# Mutating a nanobody against a gene transfer agent family protein

How can a binder grip a surface that mixes oily helical side chains with acidic residues and exposed loop backbone? Nonpolar groups favor burial, while buried charges and hydrogen-bonding groups need partners to replace the water they lose. This is the problem posed by a gene transfer agent family protein from Oceaniovalibus sp. ACAM 378.

Target sequence: MANALKGEVAVTVAGKVWILLMDFNAMCAFEEETKLKVTEFMDQMENGGDLSAIHIRAFIWCMLLERQPDATKKDAGRVLSEDPDALTRALGAAFPDAEADTEEAPGEAKAAQG

Starting nanobody: QVKLEESGGGSVQTGGSLRLTCAASGRIFLLDALGWFRQAPGKEREFVSGIRRLGGGTGYADSVKGRFTISRDNAKNTVDLQMNSLKPEDTAIYYCAAKGVLRRGRGAEAYPYWGQGTQVTVSS

Modelled complex:
């Protein structure tokens, strides 16, 4: 069962529940697996960079390892294929926007958060 | 990687209506929000309206509040802007823009993905 207070996100694939967690250990695992700096990868992802499918799958795989230490890269591929939005949900859970300055308050302009 | 295409622009008289559509394709799962910006000649791009892709949030600039309505269709990966009660000052190139979940704010600098724009002209 996913613990949303810890930033965990659940995905169901073929009746099995997979728990994603983007934390510091997931970031370290990504760097060990890919030899890329995780901050540069996330920056490319958020700035419209051209990301390889292999690195996106590795990113998901690393998020699985805390709760599913035996997860394979093939498992990560299936999670991504079944629920591609899980990536965005897991990042949102790990880096919540504490300010109410998004497009959530209809009819009133809000200051952009920095 | 993500492609945005606007449609629905054109010319109308004051008081008329237009509906803009932004179609998103590619790695849409990277996106958290889509928005509409506009740029009139000699002015900076300004935020018009935005909508969260995975949540329920919408927002509007004060100048369009009550006249414009943003909506989404996640099955078609489209975002629409219904523009009613159009005024000459609404004349601009309208751009669809999108951003991921780690991008903050509603200014144009927060949005890395942009469409090519569609012209809206409102005559008196």
């Amino acid at each position: 069962m996913a613990n949303a207070l810890k930033g965990e996100v659940a995905v169901t694939v073929a009746g099995k529940v997979w728990i994603l967690l983007m934390d510091f250990n997931a970031m370290c695992a990504f760097e060990e697996e890919t030899k890329l700096k995780v901050t540069e990868f996330m920056d490319q992802m958020e700035n419209g960079g051209d990301l390889s499918a292999i690195h996106i799958r590795a990113f998901i795989w690393c998020m699985l390892l805390e709760r599913q230490p035996d997860a394979t890269k093939k498992d990560a591929g299936r999670v991504l294929s079944e629920d591609p939005d899980a990536l965005t949900r897991a990042l949102g859970a790990a880096f919540p926007d504490a300010e109410a300055d998004t497009e959530e308050a209809p009819g009133e302009a809000k200051a952009a958060q920095g | 990687q993500v492609k945005l295409e606007e449609s629905g622009g054109g010319s109308v008289q004051t008081g008329g209506s237009l509906r803009l559509t932004c179609a998103a394709s590619g790695r849409i799962f990277l996106l958290d929000a889509l928005g509409w910006f506009r740029q009139a000649p000699g002015k900076e791009r300004e935020f018009v309206s935005g909508i969260r892709r995975l949540g329920g949030g919408t927002g509007y600039a004060d100048s369009v509040k009550g006249r414009f309505t943003i909506s989404r269709d996640n099955a078609k990966n489209t975002v629409d802007l219904q523009m009613n009660s159009l005024k000459p000052e609404d004349t601009a190139i309208y751009y669809c823009a999108a951003k991921g979940v780690l991008r903050r704010g509603r200014g144009a600098e927060a949005y890395p993905y942009w469409g090519q724009g569609t012209q809206v002209t409102v005559s008196s």

All structures and outcomes here come from computation, with no experimental measurement. Numbering runs sequentially along each chain, without an antibody numbering scheme. Each step mutates the baseline, meaning the best nanobody so far, and is compared with it.

## Step 1: G55T

What happens when G55, in the binder's CDR2 loop, becomes threonine?

Result: Predicted binding is improved. Neither residue makes steady contact with the target, so contacts do not explain the gain. Threonine may restrict a flexible loop. G55T joins the baseline.

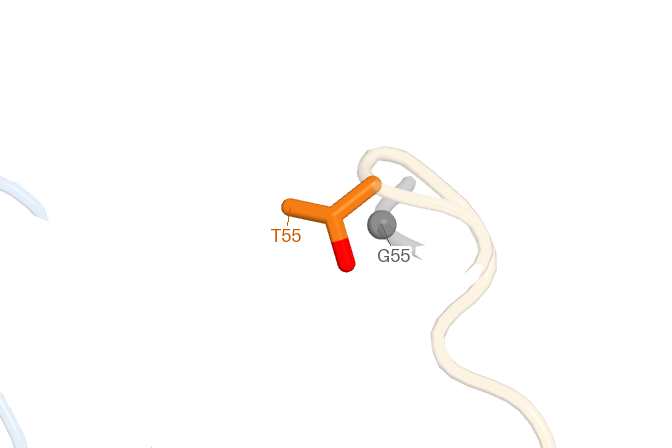
G55T has no target residue near enough to draw; in the close-ups, old side chains are gray, new ones orange and target residues blue. In every panel, a dashed line is a polar contact in that particular model; the text goes by what most predictions agree on, which may be fewer bonds.

## Step 2: L30I and P112A

How does the binder fare with L30I in CDR1 and P112A in CDR3?

Result: It is predicted to bind much more weakly. The new residues still pack against target M45 and N47, respectively. Binder V101 loses target G92, while other contacts form. Altered branching or loop flexibility could be responsible, but the mutations cannot be separated here. Neither is kept.

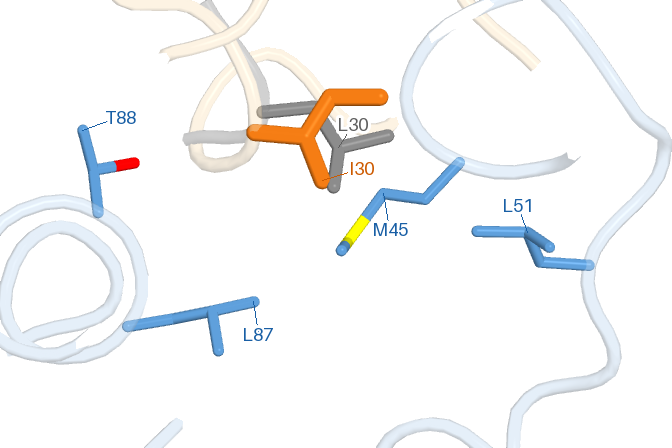
L30I is shown with target M45, L51, L87 and T88.

## Step 3: L30I, R106K and Y111L

What if L30I comes with R106K and Y111L in CDR3?

Result: The modelled interface deteriorates sharply. The pose shifts, with binder I30 still against target M45. Binder K106 trades arginine's packing on target G107 and E108 for a salt bridge to E99, and Y111L removes a faint contact. L30I is shared with step 2, making it a suspect, though an unproven one. The baseline stands.

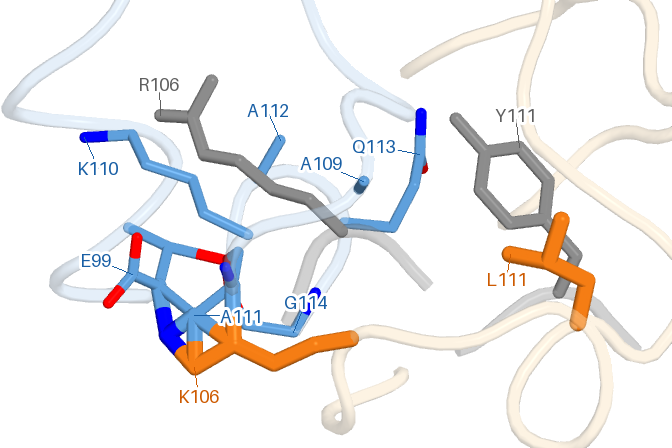
R106K and Y111L are shown with target E99 and A109 through G114, with the old binder laid onto the new pose.

## Step 4: R53K and P112I

What follows from R53K in CDR2 together with P112I in CDR3?

Result: Predicted binding is reduced. Lysine keeps the salt bridge to target D85, and isoleucine still meets target N47. However, the pose shifts, and the backbones of binder L102 and R103 lose their hydrogen bonds to target E46. New packing elsewhere apparently does not compensate, and both mutations are dropped.

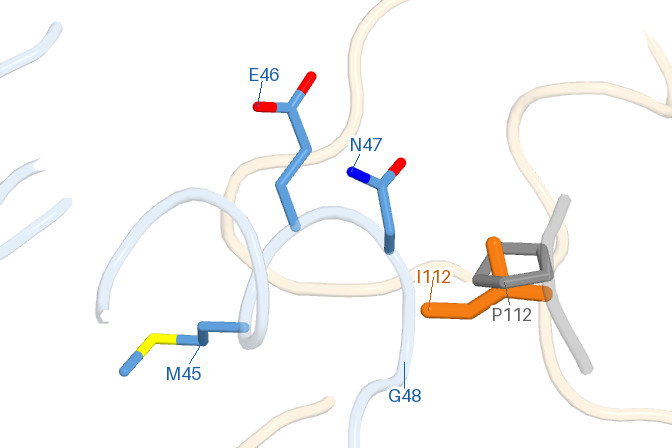
P112I is shown with target M45, E46, N47 and G48.

## Step 5: L31V, G59K and A110Q

What is the effect of L31V in CDR1, G59K in CDR2 and A110Q in CDR3?

Result: The nanobody is predicted to bind better. Where glycine only grazed the target, binder K59 packs against target E103, plausibly suiting that acidic loop. Binder position 31 still just brushes target T88, and position 110 has no steady contact. The pose shifts, and binder R103 loses its backbone hydrogen bond to target E46. Credit belongs to the group, and all three are carried forward.

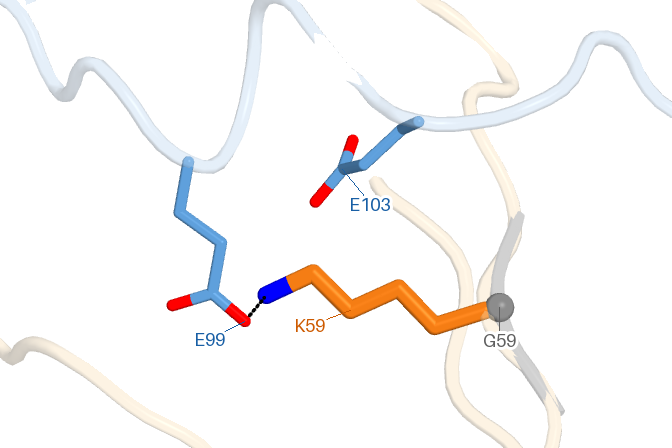
G59K is shown with target E99 and E103, with the old binder laid onto the new pose.

## Step 6: L102N, R104K and Y113V

How does the interface respond to L102N, R104K and Y113V, all in CDR3?

Result: Predicted binding is greatly reduced, and no reliable pose emerges. In the baseline, binder L102 packs against target E46 and F95, R104 bonds to the target's F95 backbone and pairs with D97, and Y113 lies against target G48. Asparagine is polar, lysine offers fewer hydrogen bonds and valine has less reach, so any could contribute. None is kept.

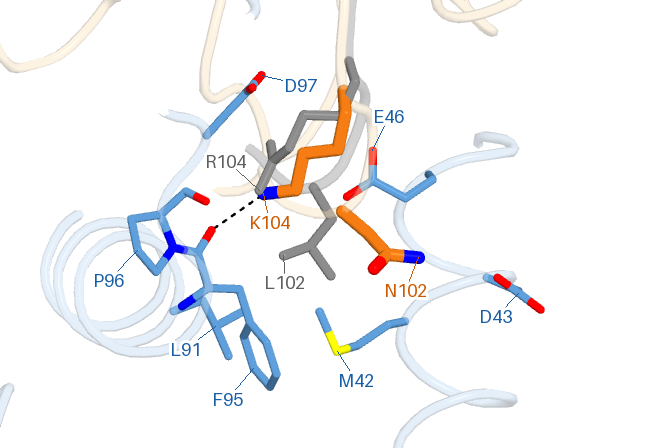
L102N and R104K are shown with target M42, D43, E46, L91, F95, P96 and D97.

## Step 7: R53K and G56M

What happens when R53K is paired with G56M, also in CDR2?

Result: The pair is expected to hurt binding. The salt bridge to target D85 survives, but methionine finds no steady partner where glycine grazed target E104 and A105. Binder Q1 loses target D50, and binder L30 loses target L51. Both R53K designs fall behind, hinting that charge alone does not replace arginine. The baseline stays.

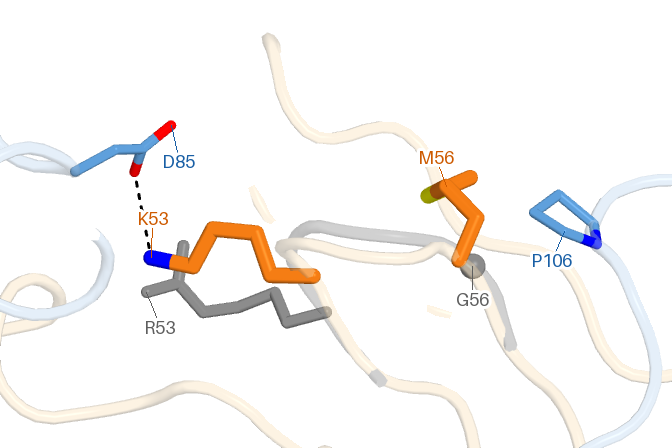
R53K and G56M are shown with target D85 and P106.

## Step 8: L30S, L54I and P112Y

What do L30S in CDR1, L54I in CDR2 and P112Y in CDR3 do together?

Result: The design is predicted to bind far worse. Leucine at binder position 30 packs against target M45 and L51, whereas small, polar serine hardly reaches the target. Binder I54 swaps target T88 for R89, and binder Y112 adds a hydrogen bond to the target's N47 backbone. Lost nonpolar packing may outweigh that bond. The set is discarded.

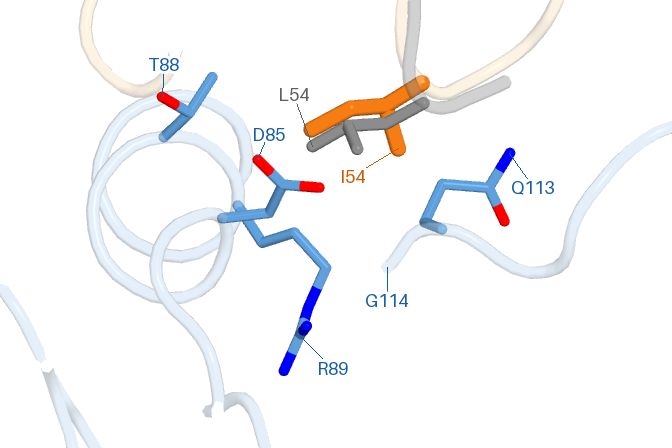
L54I is shown with target D85, T88, R89, Q113 and G114.

## Step 9: L34I

What does L34I in CDR1 do on its own?

Result: Predicted binding is essentially unchanged. Neither isomer steadily touches the target. Contacts appear elsewhere, including a salt bridge from binder R106 to target D101, without clear benefit. The baseline retains leucine.

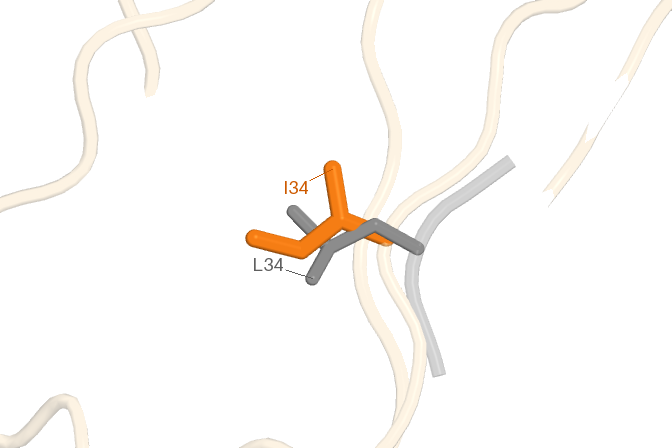
L34I is shown, with no target residue close enough to draw.

## Step 10: R27K, V31I and G105L

How do R27K and V31I in CDR1 combine with G105L in CDR3?

Result: The modelled interface deteriorates. Binder K27 preserves the hydrogen bond to the target's L51 backbone, I31 still skims target T88, and the L105 backbone gains a bond to target E99. But binder R103 and R104 lose their bonds to the target backbone at E46 and F95, and binder V101 leaves target T88. Replacing glycine may distort CDR3, though this is not tested alone. The baseline holds.

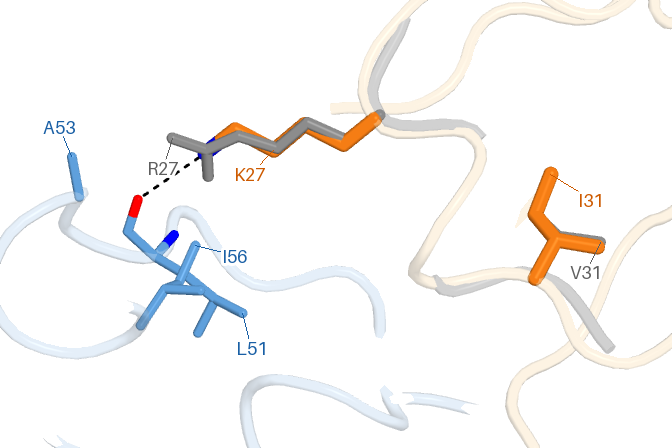
R27K and V31I are shown with target L51, A53 and I56.

## Step 11: L54A, R103D and P112E

What comes of L54A in CDR2 with R103D and P112E in CDR3?

Result: Much weaker binding is predicted, with no dependable pose. Alanine shortens a side chain that packed against target D85 and T88. Aspartate cannot donate arginine's hydrogen bonds to target N47 and the E46 backbone, and glutamate replaces a proline resting on target N47 and G48. Both acids could be repelled by target E46. None is adopted.

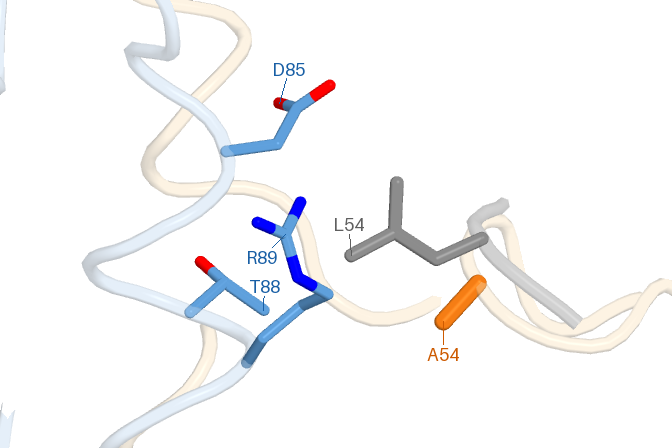
L54A is shown with target D85, T88 and R89, with the variant laid onto the earlier design's pose.

## Step 12: L30D and V101L

What if the binder takes L30D in CDR1 and V101L in CDR3?

Result: The combination is expected to hurt binding severely, and the pose is left uncertain. Aspartate would put a charge where leucine meets oily target M45 and L51. The larger side chain at binder position 101 might crowd target T88 and L91, which valine packs against. The baseline is retained.

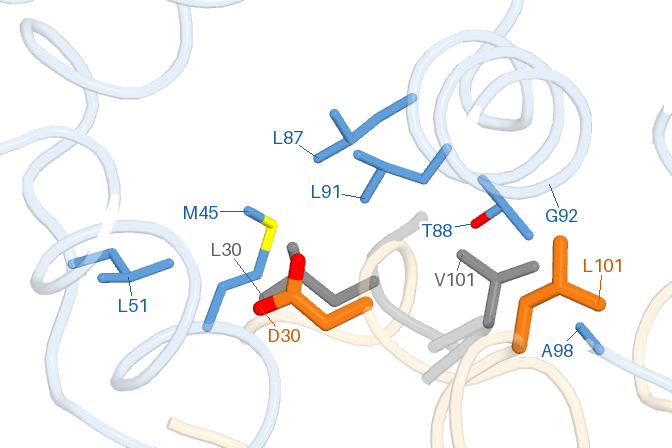
V101L and L30D are shown with target M45, L51, L87, T88, L91, G92 and A98.

## Step 13: L30V and G56D

What is the outcome of L30V in CDR1 with G56D in CDR2?

Result: The nanobody is predicted to bind more weakly. The shorter valine keeps target M45 but loses L51, while aspartate just grazes target E103, a like charge. The pose shifts, and binder F29 loses target L87, although binder R52 gains a salt bridge to target D101. Poorer nonpolar packing may contribute. Both mutations are set aside.

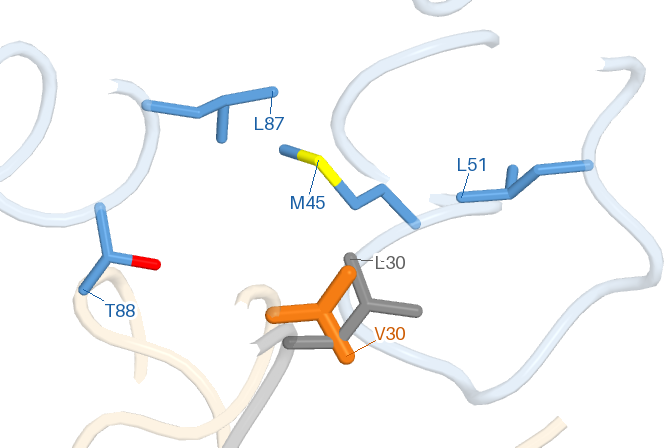
L30V is shown with target M45, L51, L87 and T88.

## Step 14: R106E and P112A

How does CDR3 respond to R106E together with P112A?

Result: The modelled interface improves. Binder position 106 has no steady contact with either charge, and A112 keeps target N47 while giving up G48. Binder R103 regains its backbone hydrogen bond to target E46 and packs against it, suggesting a better seated loop, although binder Q1 loses a bond to target D50. P112A is evidently acceptable here, which adds to the suspicion of L30I in step 2. Both mutations enter the baseline.

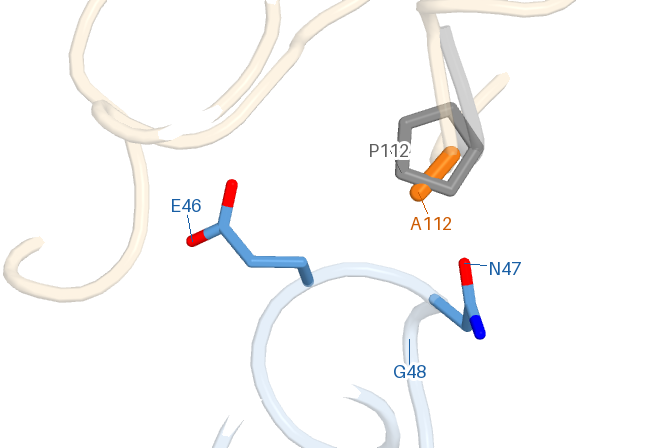
P112A is shown with target E46, N47 and G48.

## Step 15: R27Y, F29M and D32T

What happens when CDR1 receives R27Y, F29M and D32T?

Result: Predicted binding is strongly reduced. Tyrosine keeps target I56 but loses arginine's bond to the L51 backbone. Methionine retains target P84 and L87, but trades I56 for L80, and binder position 32 still only brushes target T88. Binder R103 again loses its backbone bond to target E46. These losses may outweigh new polar contacts elsewhere. The baseline is unaltered.

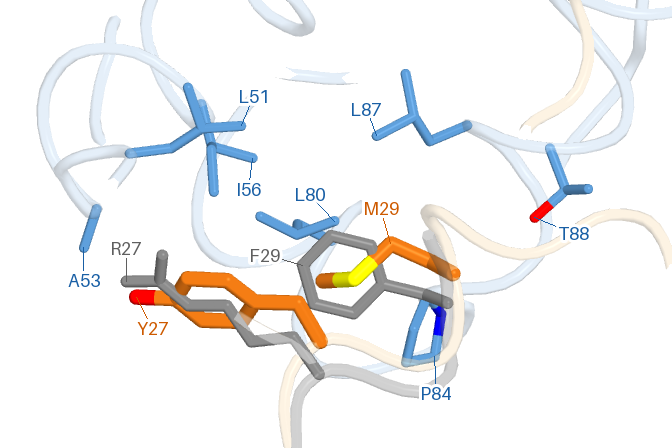
F29M and R27Y are shown with target L51, A53, I56, L80, P84, L87 and T88.

## Step 16: T58Y

What does T58Y in CDR2 do by itself?

Result: The design is predicted to bind about as well as before. Threonine grazes target E103 and E104, whereas binder Y58 packs against E103 and forms backbone hydrogen bonds with target T102 and E103. Ordering this possibly flexible loop may cost what the contacts gain. T58Y is not kept.

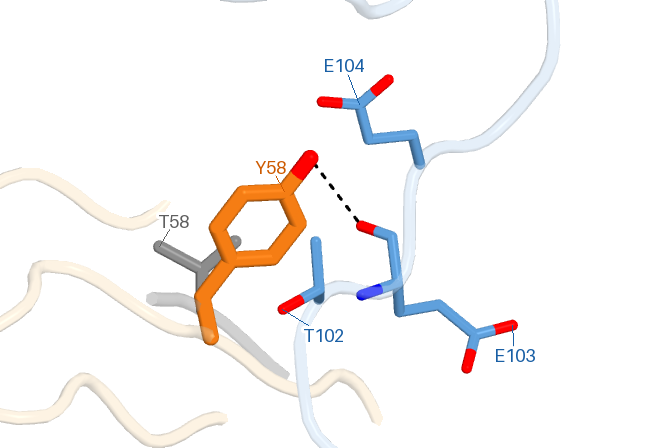
T58Y is shown with target T102, E103 and E104.

## The resulting design

The best design is the step 14 baseline, carrying L31V, G55T, G59K, R106E, A110Q and P112A. It is predicted to bind far better than the starting nanobody, with a confidently modelled interface.

Final sequence: QVKLEESGGGSVQTGGSLRLTCAASGRIFLVDALGWFRQAPGKEREFVSGIRRLTGGTKYADSVKGRFTISRDNAKNTVDLQMNSLKPEDTAIYYCAAKGVLRRGEGAEQYAYWGQGTQVTVSS

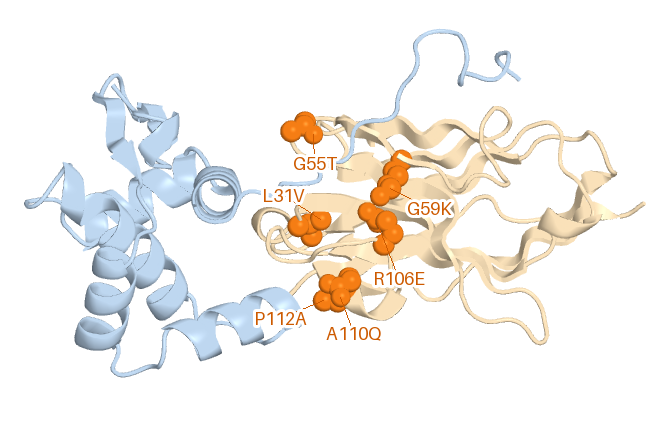
The final complex has the target in pale blue, the binder in pale orange and side chains that differ from the start as orange spheres.

## What this target wants

The predictions favor nonpolar side chains against the target's helices: binder F29 on target I56, P84 and L87; L30 on target M45 and neighboring L51; L54 on target D85 and T88; V101 on target T88 and L91; and L102 on target M42, E46 and F95. Every design replacing binder L30 is predicted to bind worse, although each has other mutations too.

Around this packing, they favor arginines that pair with acids or donate hydrogen bonds. Binder R53 meets target D85, R52 and R104 meet target D97, and R27, R103 and R104 bond to the target backbone at L51, E46 and F95, respectively.

The predicted gains come from peripheral mutations that leave these residues in place. The modelling argues against shrinking or charging the nonpolar anchors, placing acids near target E46, and assuming that a similar side chain or an extra contact will help.